A proline at the start of a helix, just past the target's first strand, was the landmark of this binding site. The target was a RelE/ParE family toxin from a type II toxin-antitoxin system, and the binder was a nanobody. All structures and effects described here came from a predictive model and may not hold in real binding.

Target sequence: MFDVITHPDALLELKQLPDELRGRMFRLIERLRMDGNQLKMPHSKVIGGGLFELRIGDKNIARTLYAFEIDQRIYLLHAFVKKTQKTPTGTIEIARKRLKEMNK

Starting nanobody: EVQLQESGGGLVQAGGSLRLSCAASGSSFSLLDIGWYRQAPGKQREVVAVIYSNGNTFYVDSVKGRFTISRDNAKNTVYLQMNSLKPEDTAVYYCNVDTFRRGFYEEWGKGTLVTVSS

In silico complex, binder last:
Amino acid sequence: MFDVITHPDALLELKQLPDELRGRMFRLIERLRMDGNQLKMPHSKVIGGGLFELRIGDKNIARTLYAFEIDQRIYLLHAFVKKTQKTPTGTIEIARKRLKEMNK
Amino acid sequence: EVQLQESGGGLVQAGGSLRLSCAASGSSFSLLDIGWYRQAPGKQREVVAVIYSNGNTFYVDSVKGRFTISRDNAKNTVYLQMNSLKPEDTAVYYCNVDTFRRGFYEEWGKGTLVTVSS
């Protein structure tokens, strides 16, 4: 079981998800807490550079970018809603900035 | 359920120090992530610092190096040591439990006023 550590801005983003997506994302985060690095597609996608993406919805409507740390910790970094399969560069930049803020 | 009570606010000169306390009642204190937030008049509430159940900390950039968050699990208390205070630190300070668990849980204290005079 992993410790999940949520960046304060990511926590706000999760709270602001539409109700159905918020409930589904919560359940997926609980699964991530249990499974850790064993969580695979279609629920988790490798982004690269140490980042991963939780994905929900038939068209991957809601996503949460996260990273693993040593000692079985997971940082939740950025949650958002999108309609495409590609993770836009701007969201990756936000997640990397927040990861640096968590590691300081 | 958890109940939170802040204390330690007051009036202080710029450059001075205060220590805020957040006493928590209820079970499982050591499992909680606890944060300090502040709200200045006419502004939205903003995060100041968070201490996670595993001991990790987060600080907003404007307080880094000046403020230190800590926890004492034996006393069920979180502290915010505020040094080198500035007039822009004037706000009501709230402690909170805010976690994305069991469908979201949030509890706030009543707040404690900090006024920093020039």

Residues are numbered sequentially along each chain, not by an antibody scheme. At the start, the nanobody's framework Val47 and CDR2 Phe58 lay against that proline, Pro8, while Tyr52 met the target's strand. In CDR3, Phe100 rested among the target's helices, and Asp98 and Glu106 formed salt bridges with its Lys15. Each variant was made from the best design so far, called the reference, and compared with it.

## A hydroxyl at position 100

Changing phenylalanine 100 to tyrosine in CDR3 lowered predicted affinity. Phe100 had packed against the target's Leu14, Arg22, Phe26 and Ile29, whereas the variant could not be placed on the target with confidence. Tyrosine adds only a hydroxyl, which may have lacked room or a hydrogen-bonding partner in this largely nonpolar patch.

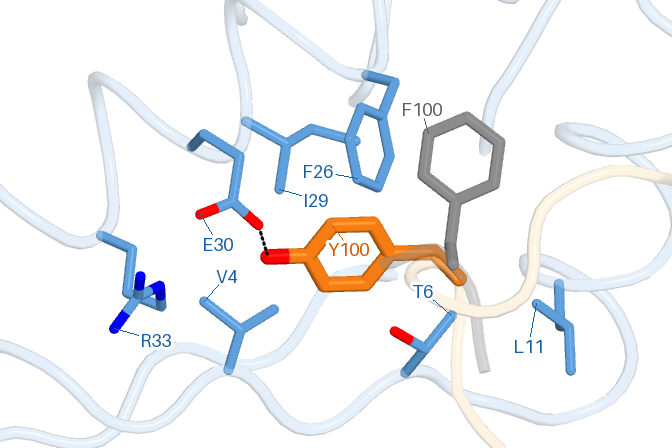
Phenylalanine 100 to tyrosine, with the old side chain gray, the new one orange and target residues, including Leu11, Phe26 and Ile29, blue. Throughout, dashed lines are the polar contacts of just the one model drawn; the description keeps to bonds found in a majority of the models.

## Isoleucine at position 56

With asparagine 56 changed to isoleucine in CDR2, computed binding went up. Asn56 had only grazed the target's strand residues Ile5, Arg73 and Tyr75, but Ile56 packed against Ile5 and Arg73. A branched hydrocarbon probably suited both the target's isoleucine and the aliphatic stem of its arginine better than an amide had. This variant became the reference.

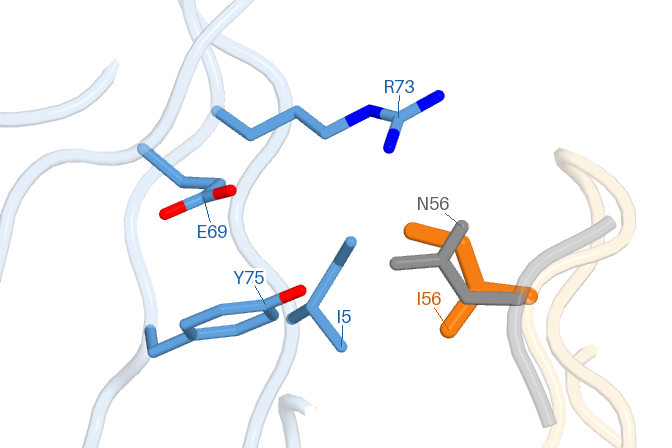
Asparagine 56 to isoleucine, beside the target's Ile5, Arg73 and Tyr75.

## Leucine at position 50

The edit of valine 50 to leucine, also in CDR2, was expected to give a weaker binder. Val50 had just reached the target's Pro8, and Leu50 packed against it. The added contact did not explain the decline, although the larger side chain may have crowded its neighbors.

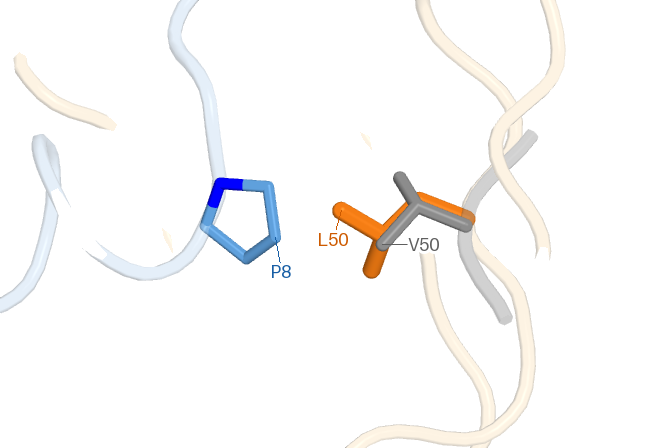
Valine 50 to leucine, next to the target's Pro8.

## Lysine at position 100

Predicted affinity fell sharply when CDR3 was edited from phenylalanine 100 to lysine. The ring had lain against the target's Leu14 and Phe26. Lysine kept Phe26, exchanged Leu14 for Leu11 and hydrogen-bonded to the backbone of the target's Val4. Elsewhere, the nanobody's Asp98 lost its packing and salt bridge with Lys15, and its Asp61 lost a salt bridge with the target's Lys104. Like the tyrosine result, this suggested that the patch preferred a wholly nonpolar side chain.

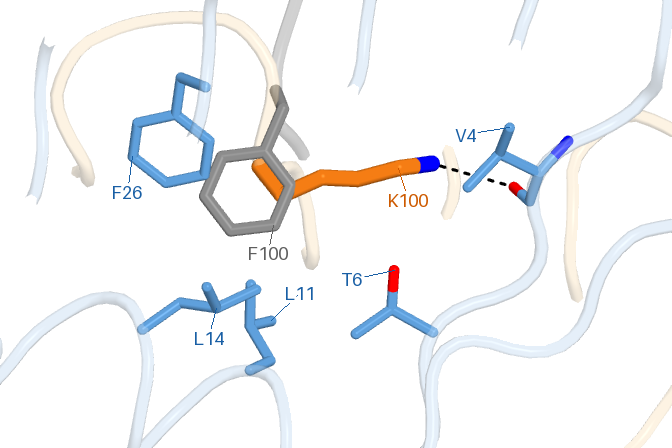
Phenylalanine 100 to lysine, among the target's Val4, Leu11, Leu14 and Phe26.

## Positions 52 and 106

Tyrosine 52 to arginine in CDR2, together with glutamate 106 to glycine in CDR3, sent computed binding far down. No reliable pose emerged. Tyr52 had packed on the target's Ile5 and Met102 and hydrogen-bonded to the backbone of Thr6, while Glu106 had paired with Lys15. Losing either the ring or the charge could have been responsible.

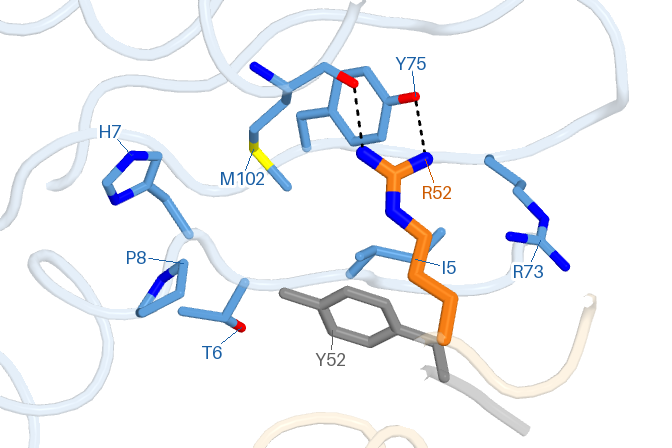
Tyrosine 52 to arginine, near the target's Ile5, Thr6 and Met102.

## Positions 58 and 103

A variant combining phenylalanine 58 to leucine in CDR2 with glycine 103 to leucine in CDR3 was expected to be a much weaker binder. Its placement was uncertain. Phe58 had covered the target's His7, Pro8 and Met102, and Gly103 had skimmed Phe26. Aromatic faces pack well against proline and histidine, so leucine may have been a poor substitute at 58, but this variant could not separate the edits.

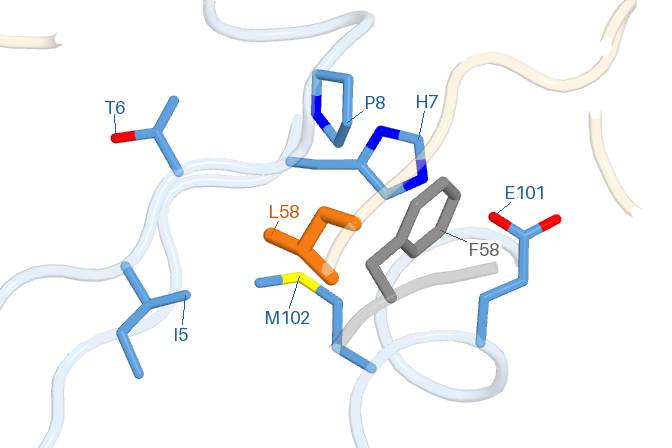
Phenylalanine 58 to leucine, by the target's His7, Pro8 and Met102.

## Proline at position 101

Predicted affinity rose on changing arginine 101 to proline in CDR3. The arginine had made no consistent contact, whereas Pro101 packed against the target's Val4, on the strand, and Ile29, on a helix. Its compact ring plausibly extended the nonpolar contact of neighboring Phe100 and may also have stiffened the loop. The edit was carried into the reference.

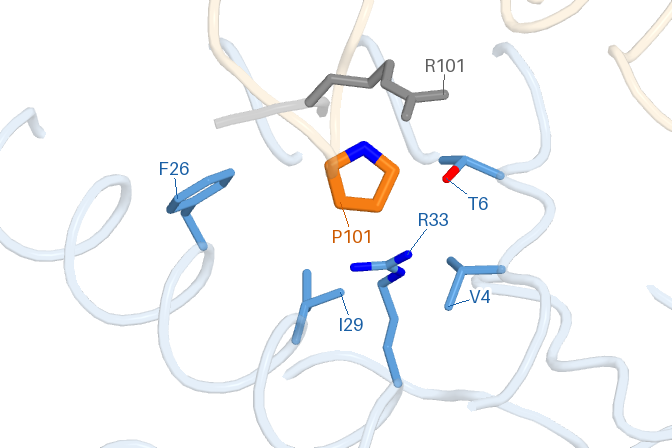
Arginine 101 to proline near the target's Val4 and Ile29, with the old binder laid onto the new pose.

## Positions 28 and 102

Computed binding went down steeply with serine 28 to isoleucine in CDR1 and arginine 102 to glutamate in CDR3. Position 28 had no lasting target contact before or after, and Glu102 lacked the light touch of Arg102 on the target's Phe26. The nanobody's Pro101 also came away from Val4 and Ile29, and its Phe104 from Arg22. CDR3 seemed to have shifted, though neither edit could be singled out.

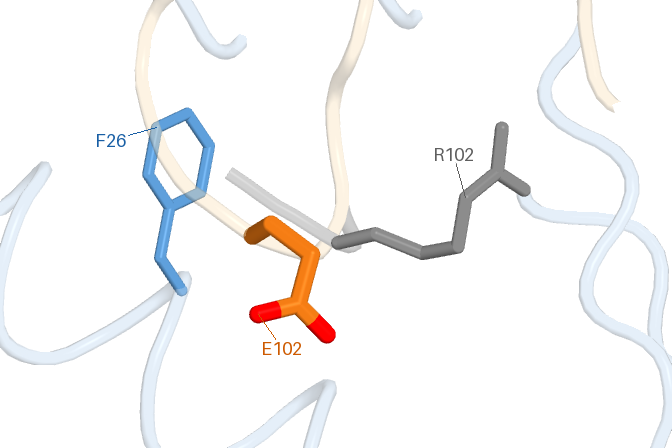
Arginine 102 to glutamate, shown with the target's Phe26.

## Leucine at position 103

On its own, glycine 103 to leucine in CDR3 made predicted affinity fall. Gly103 had brushed the target's Phe26, and leucine found no stable contact. Glycine permits backbone angles that leucine resists, so the loop may have paid a conformational cost here for nothing in return.

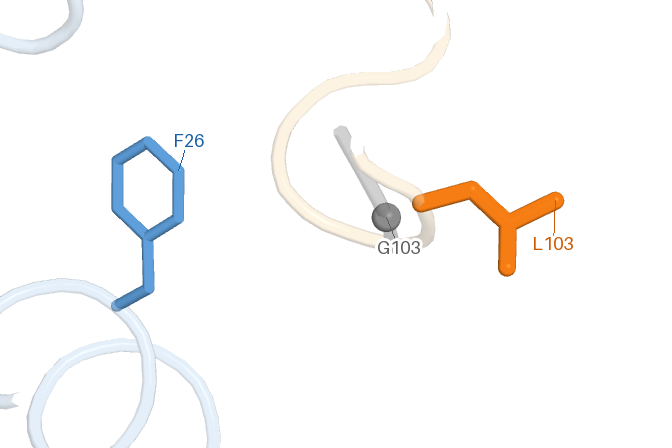
Glycine 103 to leucine, shown with the target's Phe26.

## Positions 52 and 98

Pairing tyrosine 52 to serine in CDR2 with aspartate 98 to phenylalanine in CDR3 gave what was expected to be a far weaker binder. The model settled on no convincing pose. Tyr52 had packed on the target's Ile5, Thr6 and Met102 and bonded to the Thr6 backbone, a reach that serine was unlikely to match. Asp98 had touched Leu11 and formed a salt bridge with Lys15. Either change could have contributed.

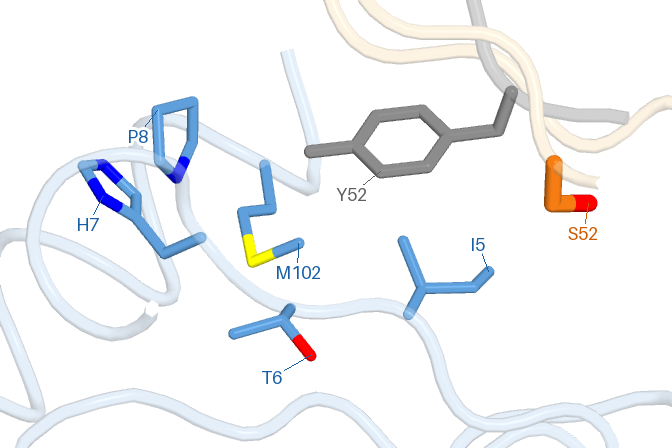
Tyrosine 52 to serine, near the target's Ile5, Thr6 and Met102.

## Asparagine at position 53

Serine 53 to asparagine in CDR2 left computed binding about level. Neither small polar residue engaged the target. The nanobody's Phe100 lost contact with Ile29, and its Phe104 with Arg22, at no evident cost. The reference kept serine.

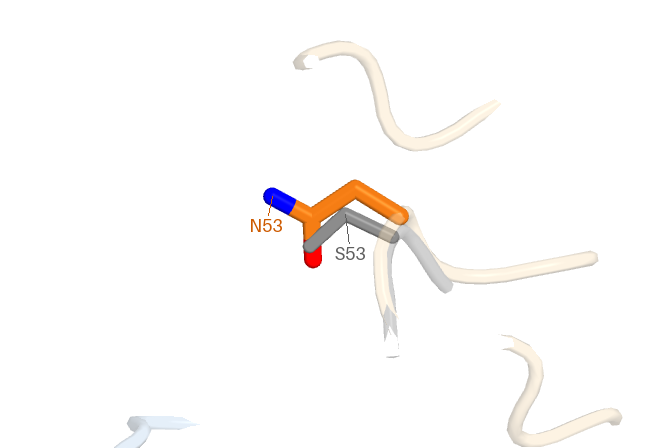
Serine 53 to asparagine, with no target residue close enough to be drawn.

## Positions 102 and 105

Predicted affinity fell with arginine 102 to glutamate and tyrosine 105 to isoleucine, both in CDR3. Position 102 again lost its glancing contact with the target's Phe26, while Ile105 grazed Lys15, which Tyr105 had not steadily touched. The nanobody's Val50 gained packing on Pro8, and Phe100 on Arg22, but Asp98 lost its salt bridge and Pro101 left Val4 and Ile29. Both variants carrying Glu102 had dislodged Pro101, which cast suspicion on the charge reversal without isolating it.

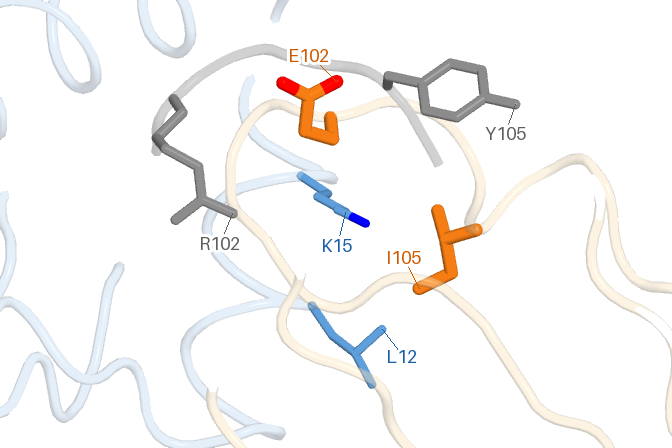
Arginine 102 to glutamate and tyrosine 105 to isoleucine, shown with the target's Leu12 and Lys15 and the old binder laid onto the new pose.

## Aspartate at position 50

The CDR2 edit of valine 50 to aspartate drove computed binding a long way down. Val50 had sat at the edge of the target's Pro8, and the variant had no trustworthy pose. A carboxylate beside a proline ring would probably have shed water without gaining a partner. Taken with the leucine result, this pointed to a small nonpolar residue here.

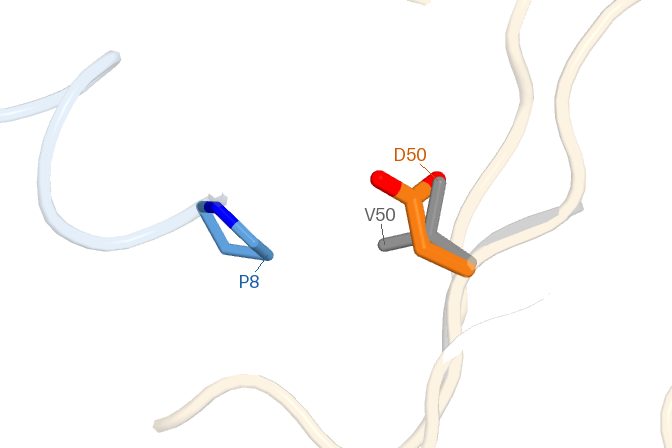
Valine 50 to aspartate beside the target's Pro8, with the variant laid onto the earlier design's pose.

## Positions 98 and 103

With aspartate 98 to tyrosine and glycine 103 to leucine, both in CDR3, the nanobody was expected to be a stronger binder. Tyr98 still packed on the target's Leu11 but gave up the salt bridge to Lys15, and Leu103 lacked glycine's faint contact with Phe26. The nanobody's Pro101 gained packing on the target's Glu30 and Arg33, and the backbone of Arg102 hydrogen-bonded to Glu30, although Phe104 left Arg22.

Leu103 alone had lowered predicted affinity in the same reference, so the gain probably depended on Tyr98, perhaps through a reseating of the loop. Whether the tyrosine needed the leucine was untested. Both edits entered the reference.

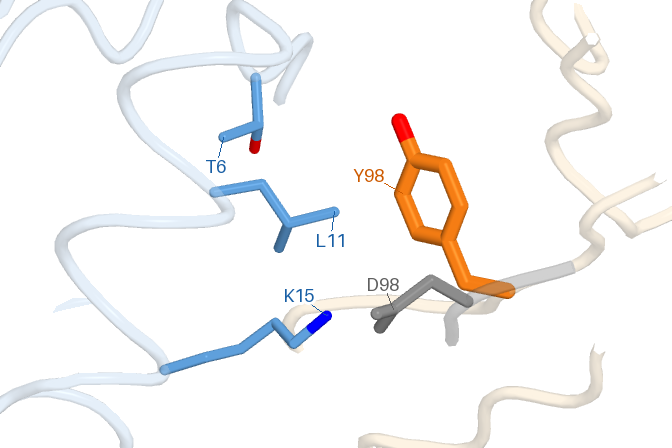
Aspartate 98 to tyrosine, near the target's Thr6, Leu11 and Lys15.

## Methionine at position 99

Predicted affinity was essentially unchanged by threonine 99 to methionine in CDR3. Neither side chain held a contact with the target, so the added nonpolar length apparently had nothing there to cover. The edit was not kept.

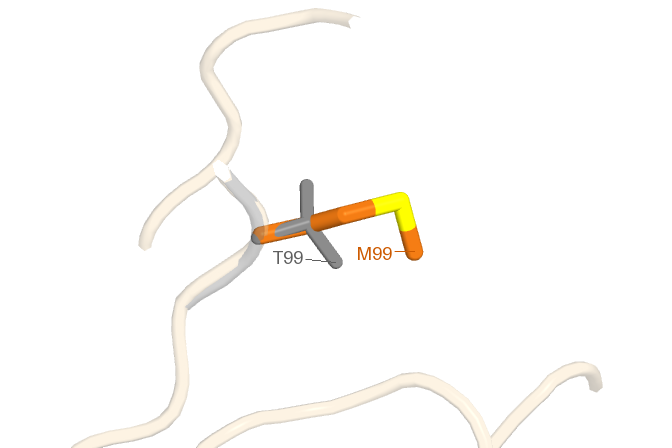
Threonine 99 to methionine, with no target residue within drawing range.

## Position 53 revisited

Made in the newer reference, serine 53 to asparagine again left computed binding much as it was. This CDR2 position stayed out of contact with the target either way, and serine remained.

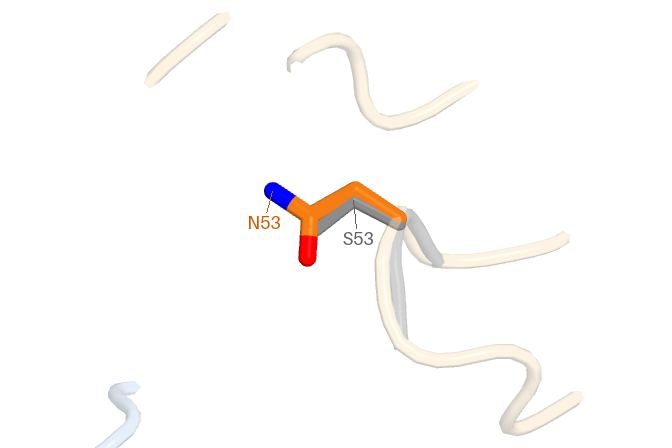
Serine 53 to asparagine, with no target residue near enough to show.

## Lysine at position 56

Changing isoleucine 56 to lysine in CDR2 brought a large fall in predicted affinity. Ile56 had packed on the target's Ile5 and Arg73, and the variant could not be positioned reliably. Lysine removed the branched nonpolar surface and probably brought a positive charge close to that of Arg73.

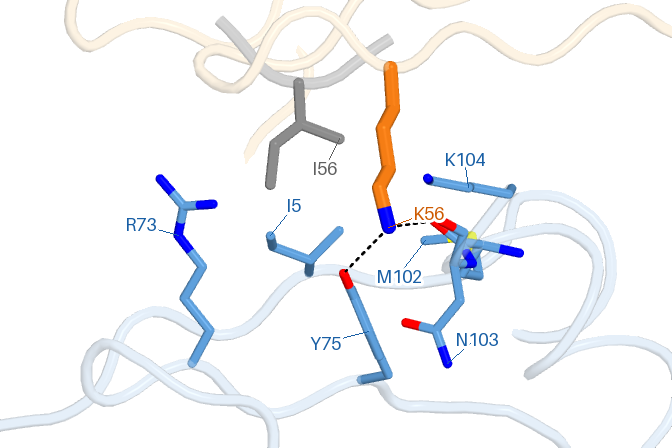
Isoleucine 56 to lysine, near the target's Ile5, Arg73 and Tyr75.

## What the predictions favored

The best design carried asparagine 56 to isoleucine, aspartate 98 to tyrosine, arginine 101 to proline and glycine 103 to leucine. It had a confidently modelled interface and was expected to be a much stronger binder than the start.

Final nanobody: EVQLQESGGGLVQAGGSLRLSCAASGSSFSLLDIGWYRQAPGKQREVVAVIYSNGITFYVDSVKGRFTISRDNAKNTVYLQMNSLKPEDTAVYYCNVYTFPRLFYEEWGKGTLVTVSS

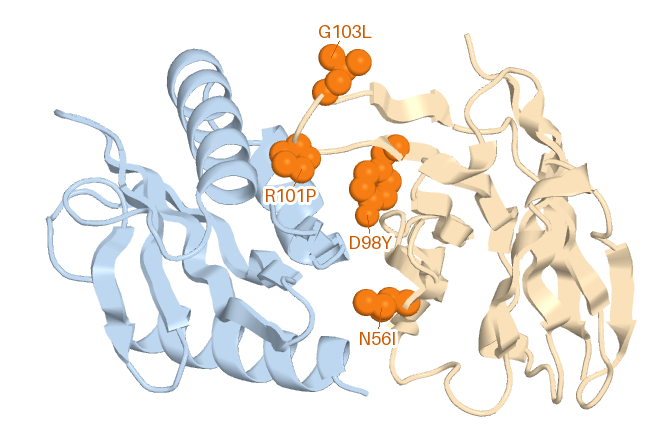
The whole final complex, with the target pale blue, the nanobody pale orange and the side chains that differ from the start as orange spheres.

Around the target's first strand and Pro8, the predictions favored nonpolar and aromatic cover. Ile56 lay on Ile5 and Arg73, Val47 and Phe58 met Pro8, and Tyr52 combined packing with a hydrogen bond to the Thr6 backbone. The rings at 52 and 58 looked worth keeping, though they were only replaced alongside other edits. Position 50 did best as valine.

On the helices, they favored a plain aromatic ring at 100 against the target's Leu11, Leu14, Phe26 and Ile29, and proline at 101 against Val4, Ile29, Glu30 and Arg33. Tyr98 on Leu11 was favored in company with Leu103. The target's Lys15 could spare its salt bridge to position 98, while the nanobody's Glu106 still paired with it and Phe104 packed against it. The substitutions tried at 53 and 99 mattered little.

The predictions argued against a hydroxyl or positive charge at 100, lysine at 56, extra bulk or negative charge at 50, and leucine at 103 by itself. Less certainly, they disfavored glutamate at 102, even though the nanobody's Arg102 ended up near the like charge of the target's Arg33.